Fitting a small binder to the dehydratase FabZ

The surface this binder covers on FabZ, the bacterial 3-hydroxyacyl-[acyl-carrier-protein] dehydratase, brings together helices, a stretch of strand and several loops. It mixes aromatic and aliphatic side chains with charged ones.

Target sequence: MIDPAQSILDIRQILGLLPHRYPFLLVDRVVEYVPGDYIKAYKNVTMNEPFFQGHFPGVPVMPGVLIMEALAQAGGILVVKSTDTAVEDKLFLFTGIESVRFRKPVYPGDKLELHCRLLKHKLKLWKMEGRAYVDGKLAAEAVMTAAVTNREDM

The starting minibinder, 74 residues long: SPEEYAALHAGDLDELLTYFAENIDSEMIGAYDGLDEFKAFLEWLISVPGIPESVVDKAKELIRKMREVIRRRR

The two are predicted to dock like this:
């Protein structure tokens, strides 16, 4: 059931919003977003993920760095959707991360829920809180920053 | 363009790997066994076709730091 914030984005739309591709595109679907406020997205974590090729003697665990990258990508979609400019005219630059906490591991079979909310937006700088959940329980969190600039300013 | 694509990938991973390298002993590595798994992930990352040189360099430096951290904890 979708509430009044009902903005759903499938993978075809996400491919138009983010430059990331295989094996580093980590957002499968957006289930809700409110421009200037928050986004809720997810990634299905499967046994067939390319980042499990490293072989572990035990149960594979999704690398924490990639959980943070997934949160950054969800935040990137929120930033793009909170501006009035086509993505091809902008360059989204991840500029920092802090207050990273891992609460529980993420395993194959998990639906990794990616929640980002805008904390502060000033000029080209965006600060967001990211929280990742599995089965309603907090698995990881961080505060992220990004800069959005025009491609011609490069 | 390939240069812009590489720059975007390098930026995300560069920042994340930098943070992890600075904080490997504190918050992101909880259990002893997670360090070996993270090191294996970094080794895979280096092997990804098209991965930017800057990310490779950061991953190699982090692998070196992790070997020292693992040695100290054992």
């Amino acid at each position: 059931m979708i509430d009044p914030a009902q903005s759903i984005l499938d993978i075809r739309q996400i491919l138009g919003l983010l430059p990331h591709r295989y094996p580093f595109l980590l957002v499968d679907r957006v289930v809700e977003y409110v421009p200037g406020d928050y986004i809720k997205a997810y990634k299905n974590v499967t046994m067939n993920e390319p980042f499990f090729q490293g072989h572990f003697p035990g149960v594979p665990v999704m690398p924490g760095v990639l959980i943070m990258e997934a949160l950054a990508q969800a935040g990137g979609i929120l930033v793009v959707k909170s501006t009035d400019t086509a993505v091809e005219d902008k360059l989204f630059l991840f500029t920092g991360i802090e207050s990273v906490r891992f609460r529980k591991p993420v395993y194959p079979g998990d639906k990794l829920e990616l929640h980002c909310r805008l904390l502060k937006h000033k000029l080209k700088l965006w600060k967001m809180e990211g929280r990742a959940y599995v089965d309603g329980k907090l698995a990881a969190e961080a505060v992220m920053t990004a800069a959005v600039t025009n491609r011609e300013d490069m | 363009s390939p240069e812009e694509y590489a720059a975007l990938h390098a930026g995300d991973l560069d920042e994340l790997l930098t943070y992890f390298a600075e904080n490997i002993d504190s918050e992101m590595i909880g259990a002893y066994d997670g360090l070996d798994e993270f090191k294996a992930f970094l080794e895979w990352l280096i092997s990804v076709p098209g991965i930017p040189e800057s990310v490779v360099d950061k991953a190699k430096e982090l692998i070196r730091k992790m070997r020292e951290v693992i040695r100290r904890r054992r």

Nothing here has been assayed: all structures and effects on binding are a model's predictions. Each mutant is made from, and compared with, the current lead, meaning the best design so far.

What's the verdict on G11Y+Y19H, both in the binder's first helix?

Prediction: Neutral, with binding about unchanged. Y11 rests against target L93 and F94, where glycine hardly made contact. H19 stays against target I97 and V100, but its hydrogen bond moves from the backbone of V100 to that of I97. Binder L16 loses target M68. Gains and losses may cancel, and the starting design remains the current lead.

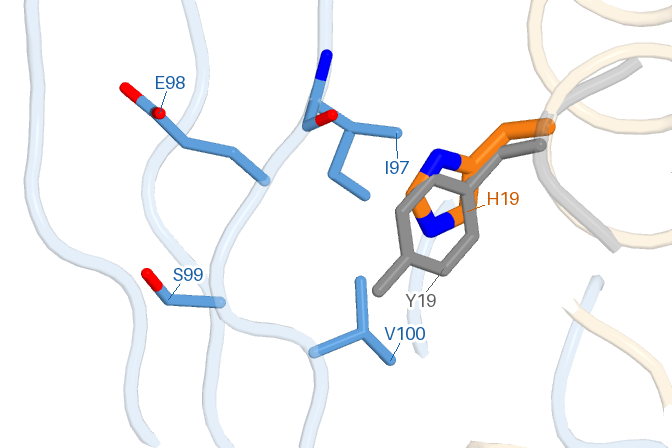
Y19H beside target I97 through V100, with the old side chain gray, the new one orange and target residues blue. Only one of the repeated predictions is pictured each time, with dashes for its possible hydrogen bonds; only those that persist from model to model count as bonds in the text.

Is F20W+M28L harmful or helpful?

Prediction: Harmful, apparently. Binder F20 sits against target G64, V65 and F102, while loop residue M28 only grazes F102. The mutant cannot be placed reliably. Tryptophan may be too bulky here, though neither replacement is tested alone.

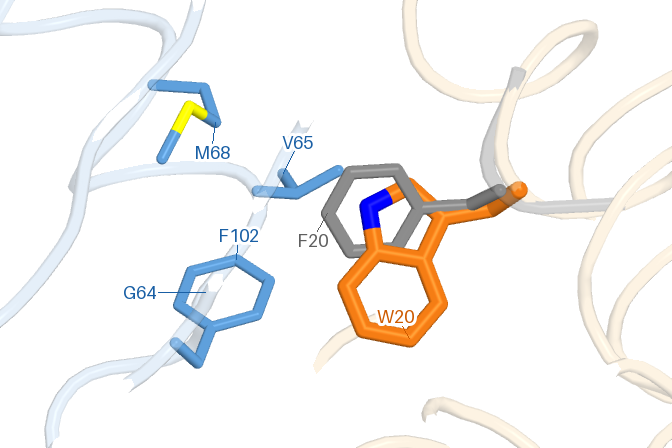
F20W, overlaid on the earlier pose, near target G64, V65, M68 and F102.

Plainly put, does W44Y+L45M, in the second helix, help or harm binding?

Prediction: It harms, badly. Binder W44 spans target P23, F24, P50, F51 and Q53 and hydrogen-bonds to the P50 backbone, while L45 also touches F24. No dependable pose emerges, perhaps because a smaller ring and a floppier neighbour cover this patch poorly.

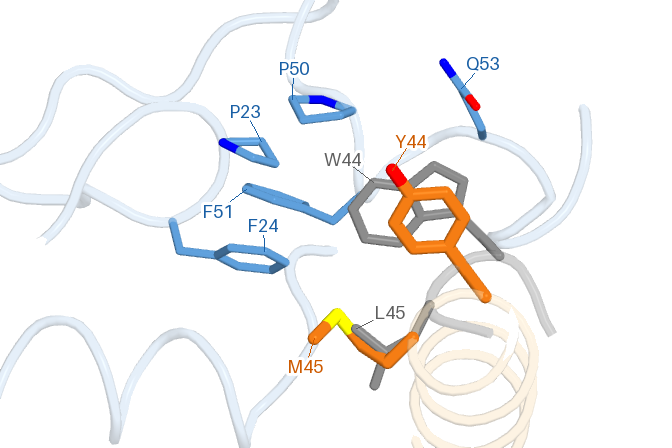
W44Y+L45M with target P23, F24, P50, F51 and Q53.

Would the binder hold on more firmly with L16Y?

Prediction: No, far less firmly. L16, on the first helix, nestles among target V65, M68, E69, F94 and I97. Tyrosine leaves the pose uncertain, suggesting that its long, rigid side chain does not fit.

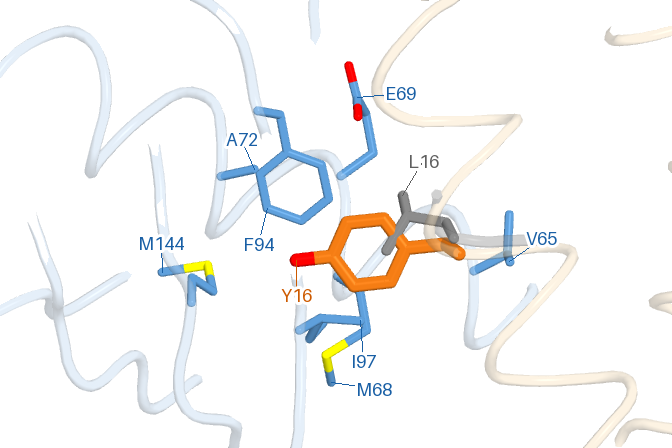
L16Y, overlaid on the earlier pose, among target V65, M68, E69, F94 and I97.

What does H9M+F38E do to affinity?

Prediction: It raises it greatly, and this mutant becomes the current lead. In the second helix, F38 touched only target V65, whereas E38 contacts P63, G64 and V65 and hydrogen-bonds to the backbone of the latter two. Backbone NH groups at the start of a helix suit a carboxylate, a plausible source of the gain. M9, in the first helix, may also contribute: it keeps target F24 and drops H20. Binder L8 loses target L91.

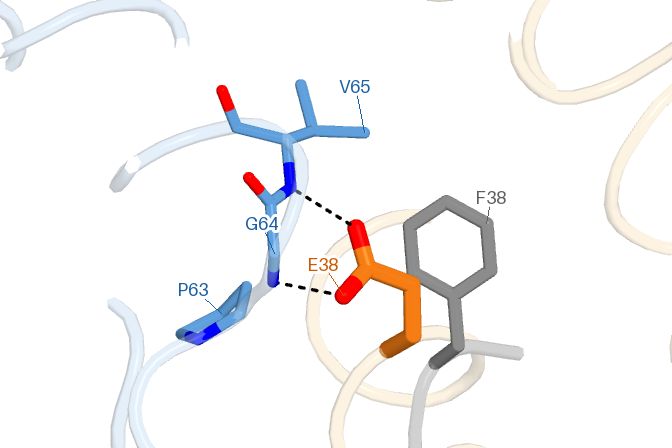
F38E with target P63, G64 and V65.

What's the verdict on M28I+W44V?

Prediction: Unfavourable, with much weaker binding. In the current lead, M28 leans on target R101 and W44 covers the patch around target F24 and F51. The mutant finds no convincing placement. Valine probably cannot replace a broad ring, although I28 may share the blame.

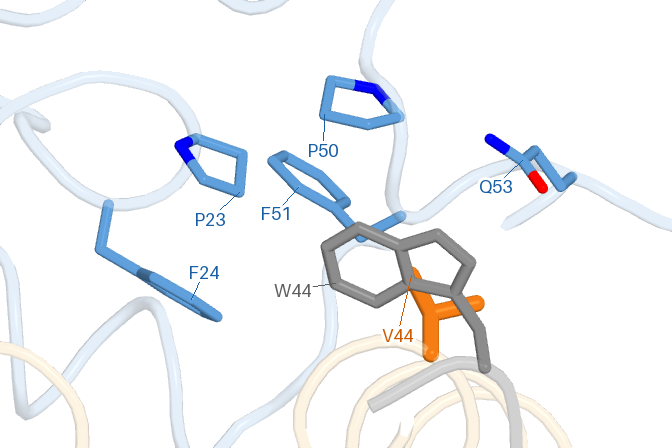
W44V, overlaid on the earlier pose, with target P23, F24, P50, F51 and Q53.

Is E22K harmful or helpful?

Prediction: Neither, apparently. This first-helix position makes no lasting target contact with either side chain, which likely explains why reversing its charge matters little. E22 stays.

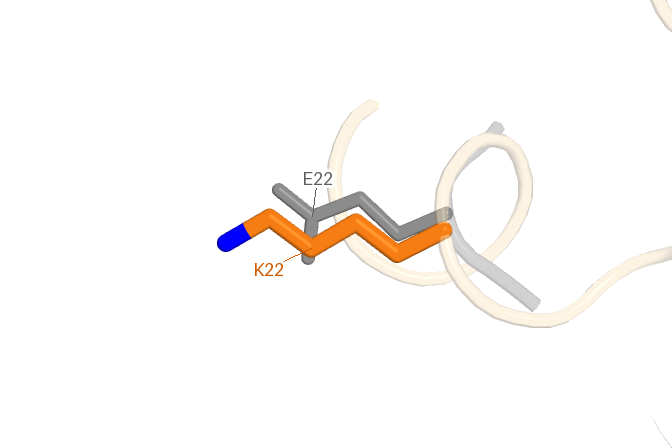
E22K, with no target residue near enough to draw.

In plain terms, does Y5E help or harm binding?

Prediction: Neither, really. Y5, early in the first helix, lies against target H20 and R21 and hydrogen-bonds to the R21 backbone. E5 merely brushes P19 and R21, so the tyrosine's contacts seem dispensable. The current lead is unchanged.

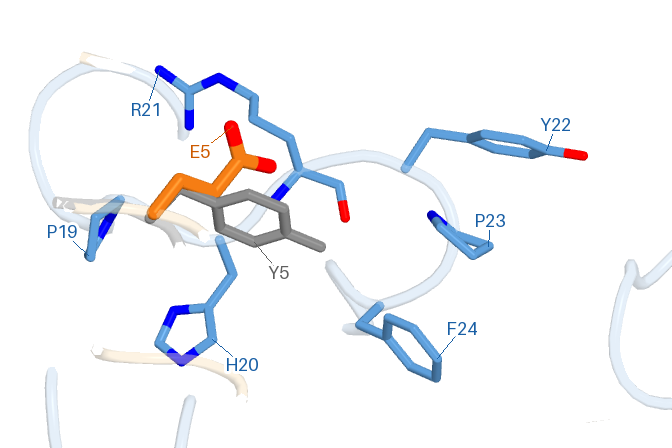
Y5E beside target P19 through F24.

Would D12I+E38L give the binder a firmer hold?

Prediction: No, a much looser one. Binder D12, in the first helix, hydrogen-bonds to target H20, and E38 to the target backbone at G64 and V65. Nonpolar side chains can make none of these bonds, and no reliable pose remains. Either loss could be responsible.

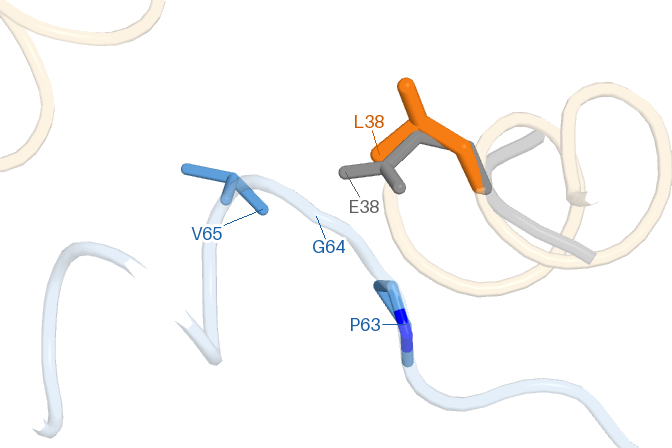
E38L with target P63, G64 and V65.

What does G11Q+I29Y do to affinity?

Prediction: It raises it, and both replacements are kept. Q11 hydrogen-bonds to the backbone of target F94, where glycine had no steady partner. In the binder's loop, I29 touched target V100, while Y29 meets F102. Binder M28 shifts from target R101 to F102, and binder Y32 loses its hydrogen bond to the target M62 backbone. The new bond, the aromatic pairing or both may account for the gain.

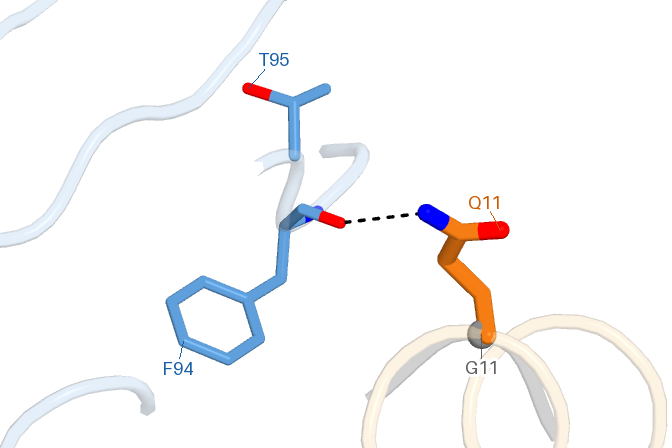
G11Q with target F94 and T95.

What's the verdict on L16F+A40Y?

Prediction: Unfavourable, with far weaker binding. F16 keeps leucine's partners and adds target M68. In the second helix, A40 touched target G54 and F56, while Y40 meets H55 instead. The contacts alone don't explain so large a drop, though crowding at either site is possible.

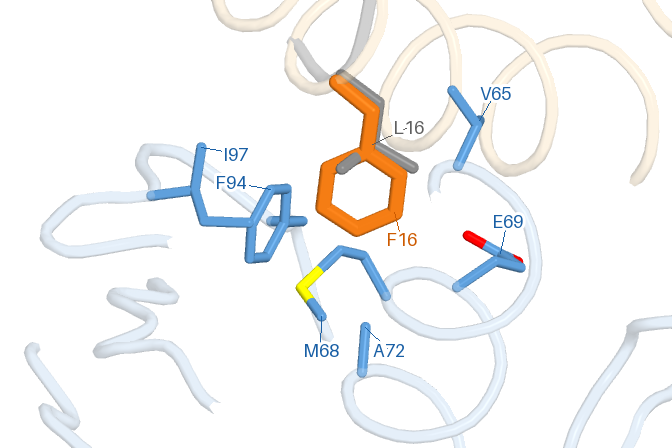
L16F among target V65, M68, E69, A72, F94 and I97.

Is E37I harmful or helpful?

Prediction: Helpful, apparently, and it joins the current lead. This second-helix position keeps target F56 and V61 and gains P63, although binder F20 loses target M68. Isoleucine presumably suits its nonpolar neighbours better than a carboxylate, which is costly to pull away from water.

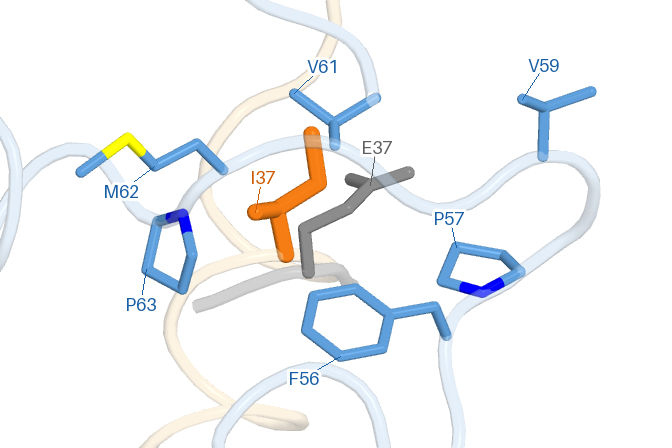
E37I with target F56, V61, P63 and nearby residues.

Simply put, does E27D+F41H help or harm binding?

Prediction: It harms, severely. Loop residue D27 forms a salt bridge with target R101, which E27 scarcely reached. In the second helix, H41 retains target P63, V65 and L66 but loses F51. A smaller, polar ring in this oily patch is the likelier culprit, though the replacements are not separated.

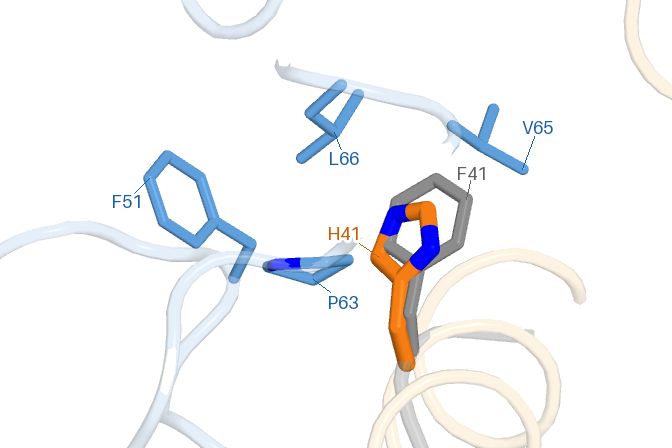
F41H with target F51, P63, V65 and L66.

Would the binder grip more firmly with L16R+E43P?

Prediction: No, far less firmly. Arginine brings length and charge to leucine's largely nonpolar site. Binder E43 has no stable target contact, but proline could disrupt the second helix. Either might explain why the mutant has no trustworthy pose.

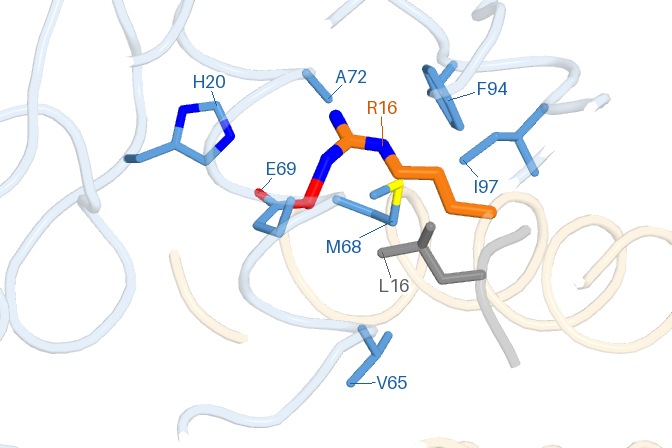
L16R among target H20, V65, M68, E69, F94 and I97.

What does E27I+A31G, in the binder's loop, do to affinity?

Prediction: It raises it, and both are carried forward. I27 trades a faint contact with target R101 for packing against F102, while G31 gives up alanine's slight touch on target R103. Binder M28 stops packing against target V100 and F102, and E38 against P63. Nonpolar cover for F102 may help, as may glycine's backbone freedom.

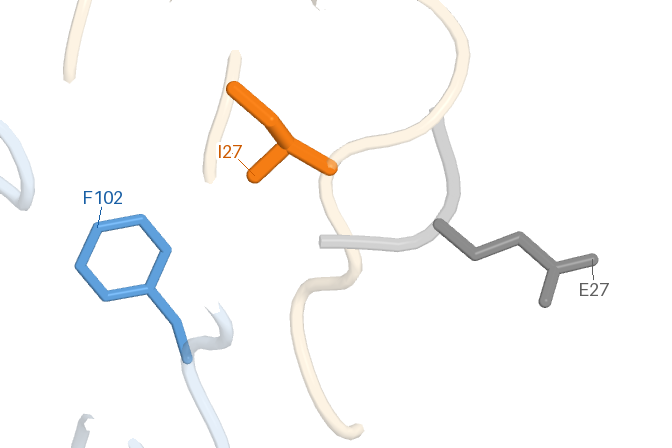
E27I with target F102.

What's the verdict on Y5E in this newer lead?

Prediction: Neutral, with binding about the same. Tyrosine's packing against target P19, H20 and R21 and its bond to the R21 backbone give way to glancing contacts. Binder I37 gains target P57, and binder E4 loses P19. Y5 again seems dispensable, but stays.

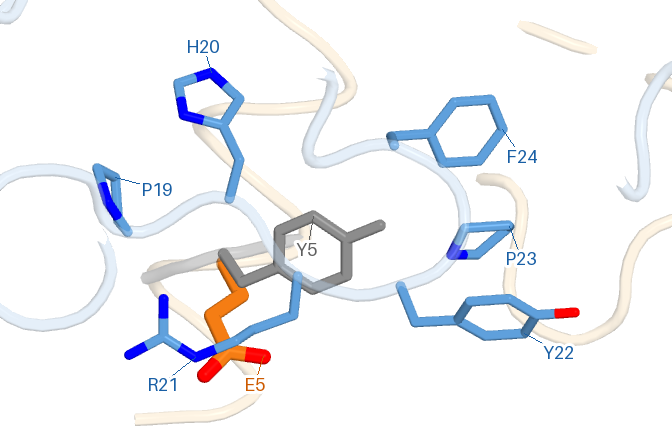
Y5E with target P19, H20, R21, Y22, P23 and F24.

Is D12S+G30N harmful or helpful?

Prediction: Neither, apparently. S12 gives up the hydrogen bond to target H20 but bonds to E69, whose negative charge lay close to aspartate's. In the loop, N30 keeps the backbone bond with target F102 and adds one to the R103 backbone. Binder Y5, M9 and L16 also gain contacts. These additions bring no clear benefit, for reasons the contacts don't reveal, and neither replacement is kept.

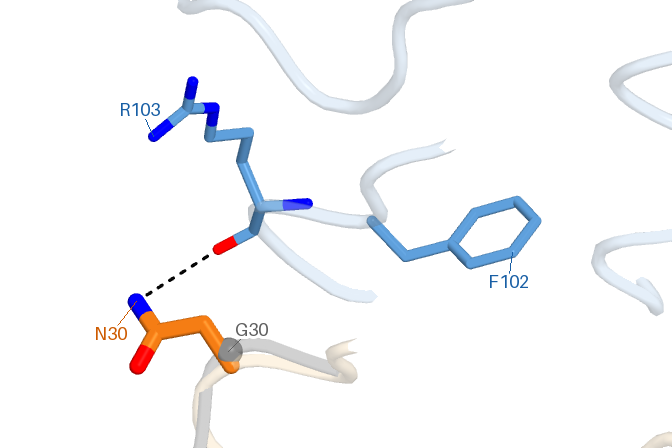
G30N with target F102 and R103.

Plainly, does E15V+G34M help or harm binding?

Prediction: It harms. V15, in the first helix, keeps target F94 and T95 and adds G96. M34, in the second, reaches target V61 and P105, which glycine did not. Binder Y29 and E38 gain contacts too. However, binder M28 loses its backbone bond with target F102, Y19 loses target E98, and Y32 loses target K104. The added bulk may displace the binder's loop.

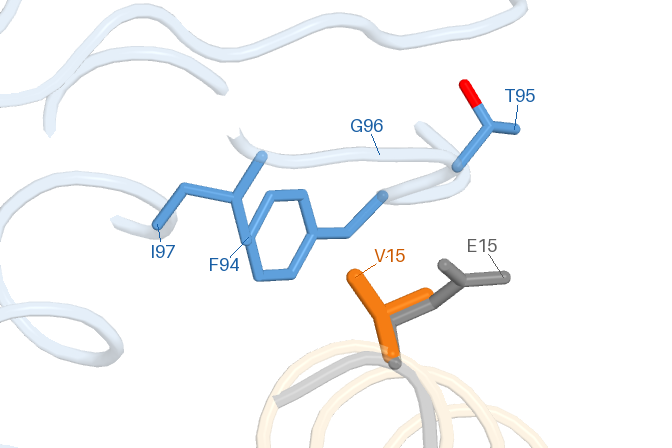
E15V with target F94, T95, G96 and I97.

Would M28E+E53K make the binder hold on more firmly?

Prediction: No, about as firmly as before. E28 keeps methionine's packing against target R101 and its backbone bond with F102, and adds a salt bridge to R101. Such bridges often yield little when water competes. Position 53, in the third helix, has no regular target partner either way. The current lead stands.

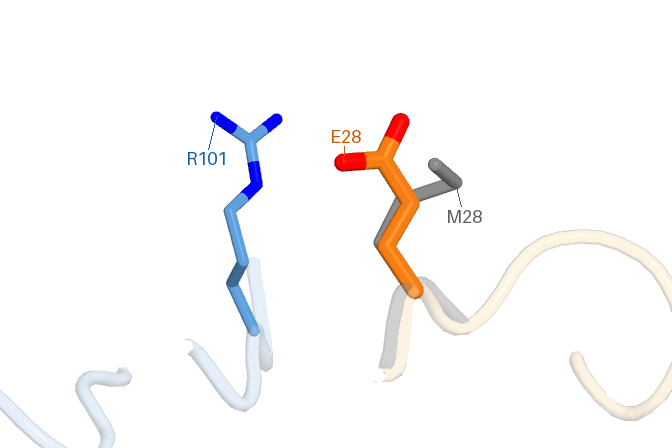
M28E with target R101.

The best design overall carries H9M+G11Q+E27I+I29Y+A31G+E37I+F38E. It is predicted to bind far better than the start, with a confidently modelled interface.

Its sequence: SPEEYAALMAQDLDELLTYFAENIDSIMYGGYDGLDIEKAFLEWLISVPGIPESVVDKAKELIRKMREVIRRRR

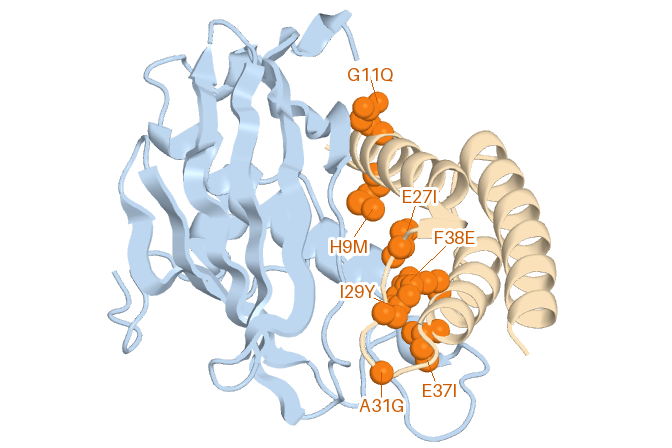
The final complex, with the target pale blue, the binder pale orange and side chains that differ from the start as orange spheres.

So what does FabZ want from a binder? The predictions favour a closely fitted nonpolar core: binder L16 between target V65, F94 and I97, F20 by V65 and F102, F41 by F51 and L66, and the broad ring of W44 across F24, P50 and F51. They also favour isoleucine at binder position 37, against target F56, V61 and P63. Of these positions, only 16 and 37 are tested alone.

Around that core, the favoured replacements come in pairs. One is glutamate at binder position 38, accepting hydrogen bonds from the target G64 and V65 backbone, with methionine at 9. Another is glutamine at 11, bonding to the target F94 backbone, with tyrosine at 29 on target F102. The third is isoleucine at 27, also on F102, with glycine at 31. Binder positions 5, 22 and 53 appear tolerant.

The predictions argue against aromatic or long, charged side chains at binder position 16 and, less directly, against enlarging F20, shrinking W44, making F41 polar, removing the E38 carboxylate or disturbing the loop's backbone pairing with target F102.